# Redesigning a nanobody against a Ruminococcus acetyltransferase

The target is [ribosomal protein bS18]-alanine N-acetyltransferase from Ruminococcus.

Target sequence: MRQRADILIAGQEDIPEIVKIEEKYIPDGWSEKGFSDWLKNKNTVIFKAVEDGEIIGFVNGSWVLDEAELLNIAVVEKSRRKGVAAMLLEALEKFLREENAGKIFLEVREQNHVAISFYEKNGFEKNGLRKNYYSNPRDNGVLMMKKIKTGE

Starting nanobody, numbered sequentially along the chain: QVKLEESGGGLVQAGGSLRLSCAASERDSNIIAMAWFRQAPGAEREFVAVILWRSGSTYYADSVKGRFTISRDNAKVTVYLQMNNLKREDTAVYFCAVLAIPRGGGGSPLLDYWGQGTQVTVSS

Backbone model:
Amino acid sequence: MRQRADILIAGQEDIPEIVKIEEKYIPDGWSEKGFSDWLKNKNTVIFKAVEDGEIIGFVNGSWVLDEAELLNIAVVEKSRRKGVAAMLLEALEKFLREENAGKIFLEVREQNHVAISFYEKNGFEKNGLRKNYYSNPRDNGVLMMKKIKTGE
Amino acid sequence: QVKLEESGGGLVQAGGSLRLSCAASERDSNIIAMAWFRQAPGAEREFVAVILWRSGSTYYADSVKGRFTISRDNAKVTVYLQMNNLKREDTAVYFCAVLAIPRGGGGSPLLDYWGQGTQVTVSS
């Protein structure tokens, strides 16, 4: 039996490790203080993927009433192609359905074809374009959306 | 980073109507929702209405449902509150609020920004 990563809710104690992952893999990511302050808000969640006692990936999201945002998702390079990103997304989606969110939104660099393909494979559809939304380098932002149903 | 400019308040007779406006100025903000709250003298600030910015979905406090309508103009980044059949208990300072999630860059996400408020007074 192949051992899989455990997907768990993250807390304040996990933030330093999550920030290290974000800084390496997510341009223009949040600071440690930013993550810490964000977790104090009621409508927020972080899931961590843990393998052999190490955090190897995370996803964070928020919601207002019945709409949610997927904010960041990352998996360390050595752990890619093991389906960890899909497991993180599935956990977030299940949690958001339990919180009665009906839609998940995200924004992604237009040039990030790998991420867009991953989201499309997982049921997200393109839902808009923001010209020059990202910088360093300059890039458009693609808005994507997935409908989710309570109890599914 | 989000700057809010409210307008449209004033004095009105009971049964009358007013329309409030609130324009948000920061073009780089990731606005998620815009809302109206109100605060009567000596009371805590209370929720009135919200519009979710991506979908346009709206929600109302029970006390205003059927009488107030929140709407938006996406291009102007502006929210409106149409207030009909006004009652004396609607007298309050009305505050515009924005929930925004800033893009990265080492800052913290800001969950809300508040306007200065606009007075609505409903007379007999």

All structures and outcomes here are computed predictions, so experiments might show something different.

## Candidate 1: Leu99Arg/Gly105Pro

In the binder's CDR3 loop, Leu99 rests against target Val64, and Gly105 shares a backbone hydrogen bond with target Asp28. Is Leu99Arg/Gly105Pro likely to hurt the interaction?

Result: No, it is predicted to help, and this becomes the current lead. Arg99 still touches target Val64, while Pro105, which has no backbone NH, now leans against target Asp28. These contacts don't explain the gain.

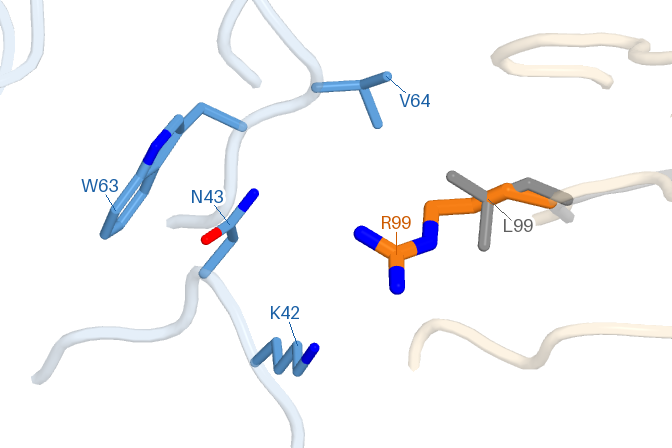
Leu99Arg near target Lys42, Trp63 and Val64, with the old side chain gray, the new one orange and target residues blue. In every panel, a dashed line is a polar contact in that particular model; the description keeps to bonds found in a majority of the models.

## Candidate 2: Ile32Leu/Arg99Leu/Ser108Gly

Ile32 in CDR1 contacts target Glu69 and Arg99 contacts target Val64, while Ser108 in CDR3 has no steady partner. Would one expect Ile32Leu/Arg99Leu/Ser108Gly to bind less well than the current lead?

Result: No, comparable binding is expected, and the lead stays. Leu32 and Gly108 only graze the target, and Leu99 still meets target Val64. Hydrogen bonds gained by binder Ser55, Arg103 and Gly106 may offset the looser fit at position 32.

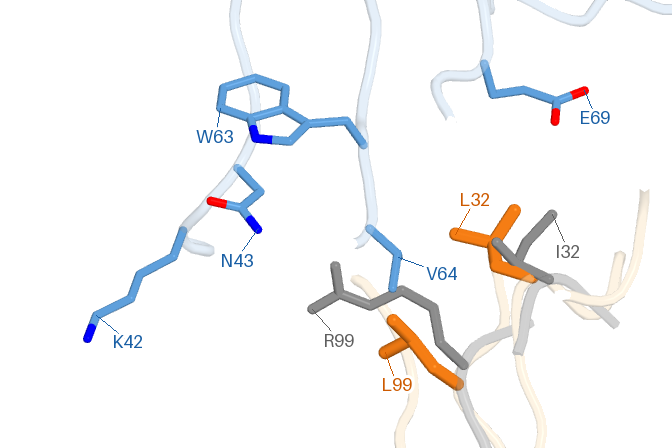
Arg99Leu and Ile32Leu near target Trp63, Val64 and Glu69.

## Candidate 3: Arg99Phe/Arg103Tyr/Ser108Arg

Within CDR3, Arg99 touches target Val64, Arg103 lies against target Tyr133, and Ser108 lacks a lasting contact. Does Arg99Phe/Arg103Tyr/Ser108Arg strengthen binding?

Result: No, predicted binding gets far weaker. The binder cannot be placed reliably on the target, so there are no contacts to explain why.

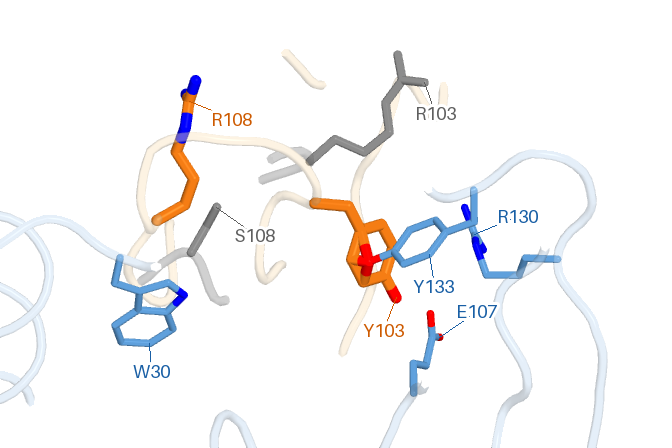
Arg103Tyr and Ser108Arg with target Trp30, Glu107, Arg130 and Tyr133.

## Candidate 4: Asp28Gln/Leu110His

The binder's own Asp28, in CDR1, brushes target Tyr133, and Leu110 in CDR3 has no stable partner. Is Asp28Gln/Leu110His likely to hurt the interaction?

Result: No, it is predicted to help, and both substitutions join the lead. Neither new residue holds onto the target, but binder Ser29 now meets target Arg130 and binder Pro102 meets target Trp30. The benefit may come indirectly, through loop shape.

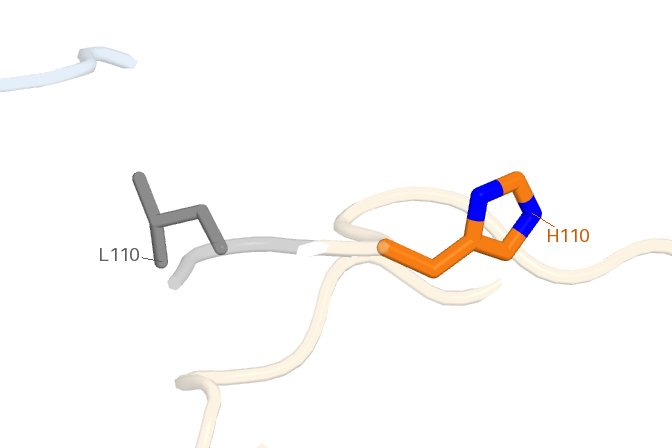
Leu110His, with the old binder laid onto the new pose and no target residue close enough to draw.

## Candidate 5: Ser29Phe/Gly104Arg/Pro109Ser

Ser29 in CDR1 touches target Arg130. In CDR3, Gly104 has no steady contact, and Pro109 sits on a target helix at Gly34 and Trp38. Would one expect Ser29Phe/Gly104Arg/Pro109Ser to bind less well?

Result: No, far better binding is expected, making this the current lead. Phe29 lets go of the target, while Arg104 hydrogen-bonds to target Ser135. Ser109 keeps the helix contacts and adds target Asp37. The backbones of binder Ser109 and Leu111 bond to target Asn41, and that of Gly107 to target Trp30. Removing proline may let CDR3 settle against the target, though no single substitution can take the credit.

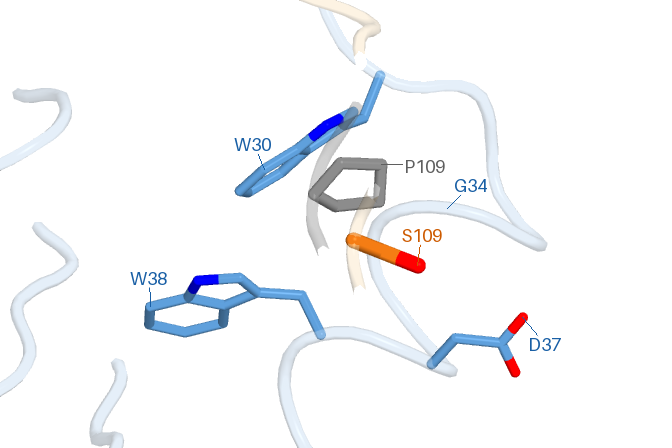
Pro109Ser beside target Trp30, Gly34, Asp37 and Trp38.

## Candidate 6: Ser57Lys/His110Gln

Ser57 in CDR2 grazes target Glu67, and His110 in CDR3 grazes target Asn41. Does Ser57Lys/His110Gln strengthen binding?

Result: No, predicted binding stays about the same, and the lead is unchanged. Gln110 keeps the faint contact, and Lys57 forms a salt bridge with target Asp66. That bridge may only repay the cost of pulling water away from the charges.

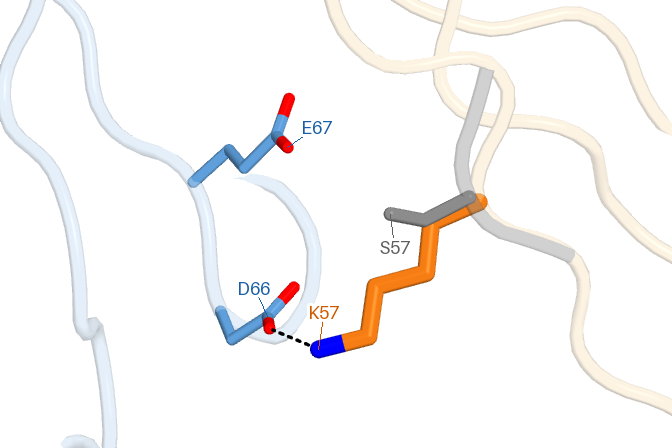
Ser57Lys beside target Asp66 and Glu67.

## Candidate 7: Ser57Lys/Ser108Gly

Binder Ser57 and Ser108 lightly touch target Glu67 and Trp30, respectively. Is Ser57Lys/Ser108Gly likely to hurt the interaction?

Result: Yes, it is predicted to hurt. Lys57 again pairs with target Asp66, but Gly108 only skims the surface, and binder Gly106 and Gly107 lose their backbone bonds to target Asp28 and Trp30. Another glycine may leave this stretch too flexible.

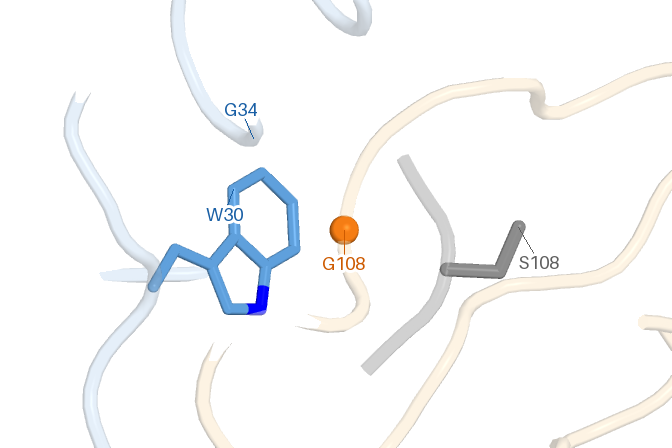
Ser108Gly near target Trp30 and Gly34.

## Candidate 8: Val50Ile/Ser57Lys/Pro102Lys

In CDR2, Val50 and Ser57 just reach target Leu65 and Glu67, respectively. Pro102 in CDR3 has no lasting contact. Would one expect Val50Ile/Ser57Lys/Pro102Lys to bind less well?

Result: Yes, weaker binding is expected. Ile50 fits against target Leu65 and Lys57 bridges to target Asp66, but Lys102 finds no partner. Binder Gly106 and Gly107 lose their backbone bonds, perhaps because the proline was bracing the loop.

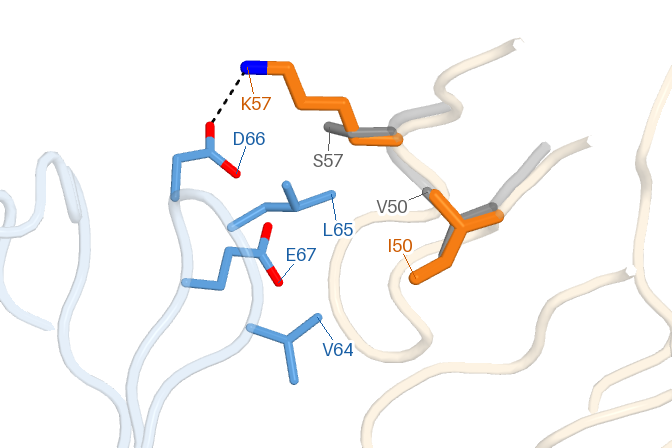
Val50Ile and Ser57Lys along target Val64, Leu65, Asp66 and Glu67.

## Candidate 9: Arg54Trp/Arg99Thr/His110Asn

Arg54 in CDR2 forms salt bridges with target Glu69 and Glu107 and lies on target Phe105 and Leu143. Binder Arg99 touches target Val64 and bonds to the target backbone at Lys42 and Trp63, while His110 brushes target Asn41. Does Arg54Trp/Arg99Thr/His110Asn strengthen binding?

Result: No, predicted binding is far weaker, and no trustworthy bound arrangement emerges. Losing the arginines' polar contacts is a plausible cause, but the substitutions cannot be separated.

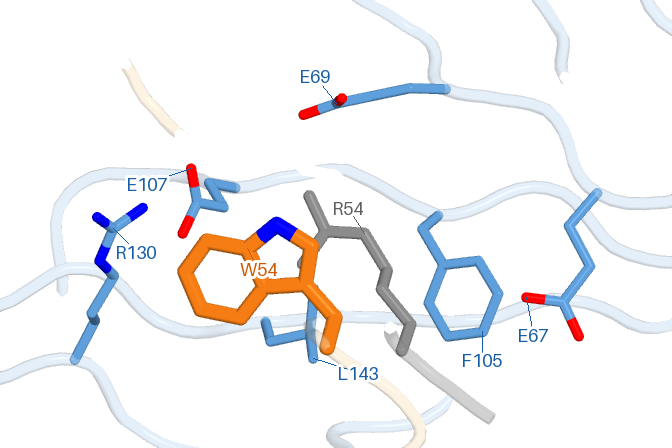
Arg54Trp among target Glu69, Phe105, Glu107 and Leu143.

## Candidate 10: Val50Ile/Ser57Lys

Binder Val50 and Ser57 make only glancing contact with target Leu65 and Glu67. Is Val50Ile/Ser57Lys likely to hurt the interaction?

Result: No, the predicted interaction stays about the same, and the lead stands. Ile50 meets target Leu65 and Lys57 pairs with target Asp66, to no clear benefit. Candidate 8 differs only by Pro102Lys, which points to that substitution as the source of its decline.

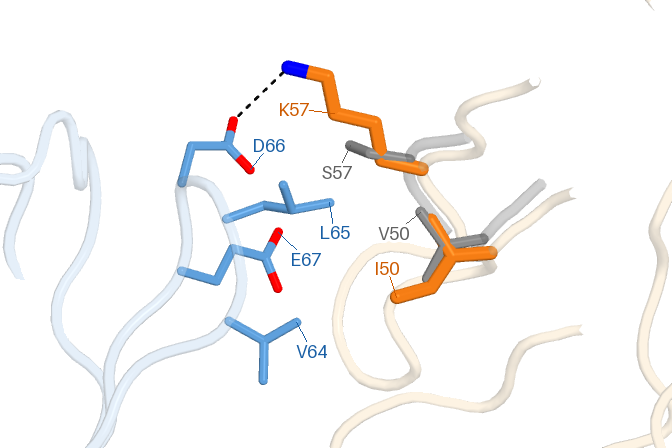
Val50Ile and Ser57Lys beside target Leu65, Asp66 and Glu67.

## Candidate 11: Ile32Leu/Arg104Pro/Leu111Gly

Binder Ile32 rests on target Glu69, and Arg104 bonds to target Ser135. Leu111 in CDR3 nestles against target Trp38 and Asn41, with a backbone bond to the latter. Would one expect Ile32Leu/Arg104Pro/Leu111Gly to bind less well?

Result: Yes, weaker binding is expected. Leu32 shifts to target Val64, Pro104 loses the hydrogen bond, and Gly111 hardly reaches target Asn41. Binder Arg99 and Gly106 also lose their bonds to the target backbone, suggesting that CDR3 sits less securely.

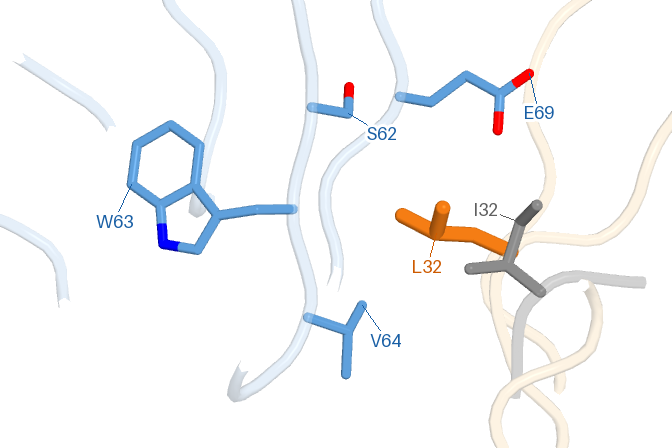
Ile32Leu near target Ser62, Trp63, Val64 and Glu69.

## Candidate 12: Tyr59Asn/Gly107Tyr/Ser108Arg

Tyr59 in CDR2 lies on target Leu65 and hydrogen-bonds to target Asp66. The backbone of binder Gly107 bonds to target Trp30, which Ser108 grazes. Does Tyr59Asn/Gly107Tyr/Ser108Arg strengthen binding?

Result: No, predicted binding gets much weaker. Asn59 still touches target Leu65, but those hydrogen bonds vanish, and Tyr107 and Arg108 make only faint contacts. Binder Arg54 also loses its bridge to target Glu107. Asparagine may be too short, and the larger CDR3 side chains may displace the loop.

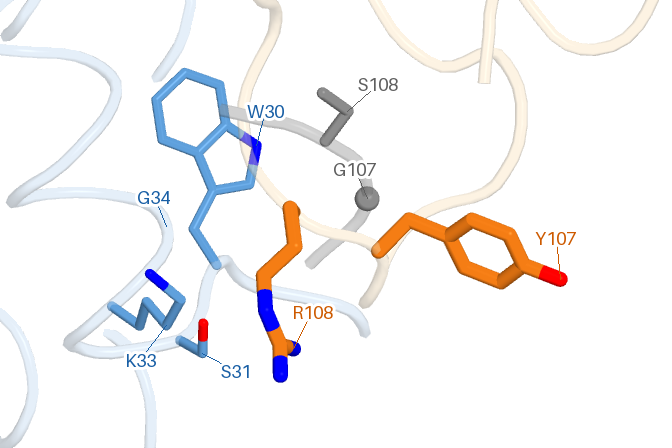
Ser108Arg and Gly107Tyr near target Trp30, Ser31, Lys33 and Gly34.

## Candidate 13: Arg54Tyr/Arg103Tyr

Binder Arg54 pairs with target Glu69 and Glu107, though it also sits near the like charge of target Arg130. Binder Arg103 leans on target Tyr133. Is Arg54Tyr/Arg103Tyr likely to hurt the interaction?

Result: Yes, it is predicted to hurt badly. Tyr103 still meets target Tyr133 and Tyr54 still covers target Phe105 and Leu143, but the salt bridges are gone, as are the backbone bonds from binder Gly106 and Gly107. Packing alone seems a poor replacement for charge at position 54.

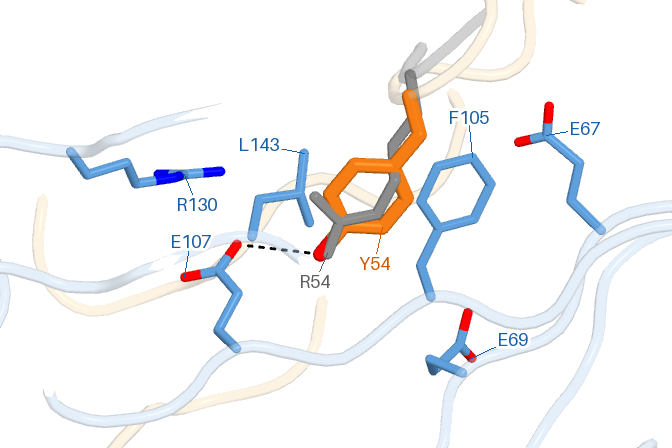
Arg54Tyr among target Glu69, Phe105, Glu107, Arg130 and Leu143.

## Candidate 14: Asn30Tyr/Arg54Asn/Arg103Val

Asn30 in CDR1 hydrogen-bonds to target Tyr133, which binder Arg103 also touches, and Arg54 bridges the target glutamates. Would one expect Asn30Tyr/Arg54Asn/Arg103Val to bind less well?

Result: Yes, far weaker binding is expected. Tyr30 moves to target Glu107, and Val103 only brushes target Trp30. Asn54 hydrogen-bonds to target Glu69 but cannot form salt bridges. Losing both the charge and the hold on target Tyr133 probably contributes.

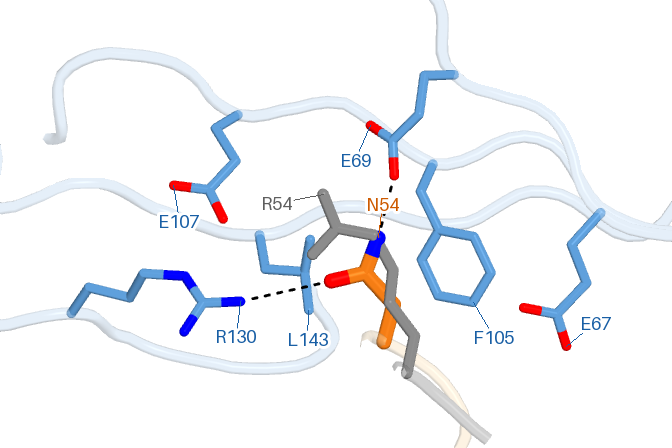
Arg54Asn among target Glu69, Phe105, Glu107 and Leu143.

## Candidate 15: Ile32Leu/Leu111Gly

Binder Ile32 contacts target Glu69, and Leu111 sits against target Trp38 and Asn41. Does Ile32Leu/Leu111Gly strengthen binding?

Result: No, predicted binding is far weaker. Leu32 again moves to target Val64, while Gly111 gives up target Trp38 and the bond to target Asn41. Since candidate 2 tolerates Ile32Leu, albeit in another setting, removing the Leu111 side chain is the likelier cause. Candidate 11 also carries Arg104Pro yet suffers less, which the contacts don't clearly explain.

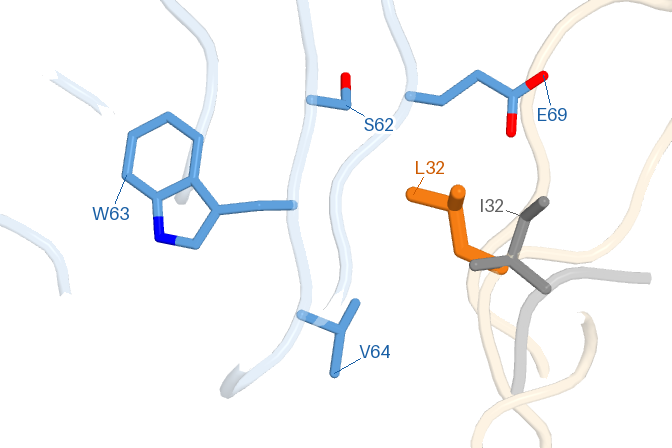
Ile32Leu beside target Val64 and Glu69.

## The final design: Asp28Gln/Ser29Phe/Leu99Arg/Gly104Arg/Gly105Pro/Pro109Ser/Leu110His

The best design is candidate 5, which also carries the substitutions from candidates 1 and 4. It is predicted to bind far better than the starting nanobody, with a confidently modelled interface.

Final sequence: QVKLEESGGGLVQAGGSLRLSCAASERQFNIIAMAWFRQAPGAEREFVAVILWRSGSTYYADSVKGRFTISRDNAKVTVYLQMNNLKREDTAVYFCAVRAIPRRPGGSSHLDYWGQGTQVTVSS

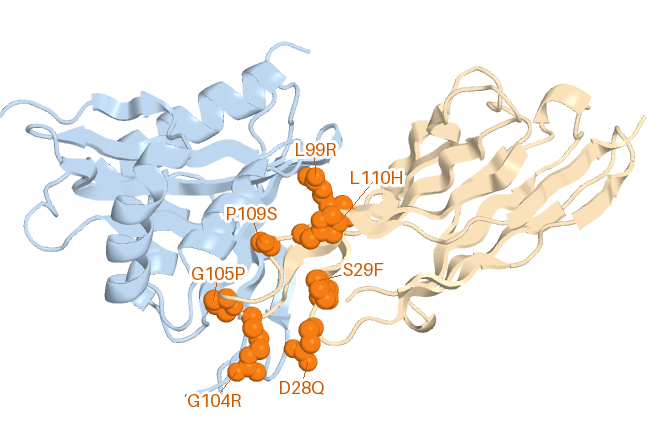
The final complex, with the target pale blue, the binder pale orange and side chains that differ from the start as orange spheres.

## What this target wants from a binder

In CDR2, the predictions favor arginine at position 54, whose charge suits target Glu69 and Glu107 and whose long side chain covers target Phe105 and Leu143. Every candidate replacing it fares far worse, though always alongside other substitutions. Binder Leu52, Ser55 and Tyr59 add packing and hydrogen bonds along target residues 64 to 67. In CDR1, polar Asn30 joins CDR3's Arg103 in holding target Tyr133.

In CDR3, the predictions favor a loop whose backbone can reach target Asp28, Trp30 and Asn41. That means keeping Pro102, small residues at 106 to 109, and hydrophobic Leu111 against target Trp38. Arg99 reaches the target backbone, although candidate 2 does comparably with leucine there.

The predictions argue against neutral residues at binder position 54, bulk at 107 and 108, and extra glycines at 108 or 111 in the final loop. An added salt bridge from position 57 or closer packing from position 50 brings no evident gain.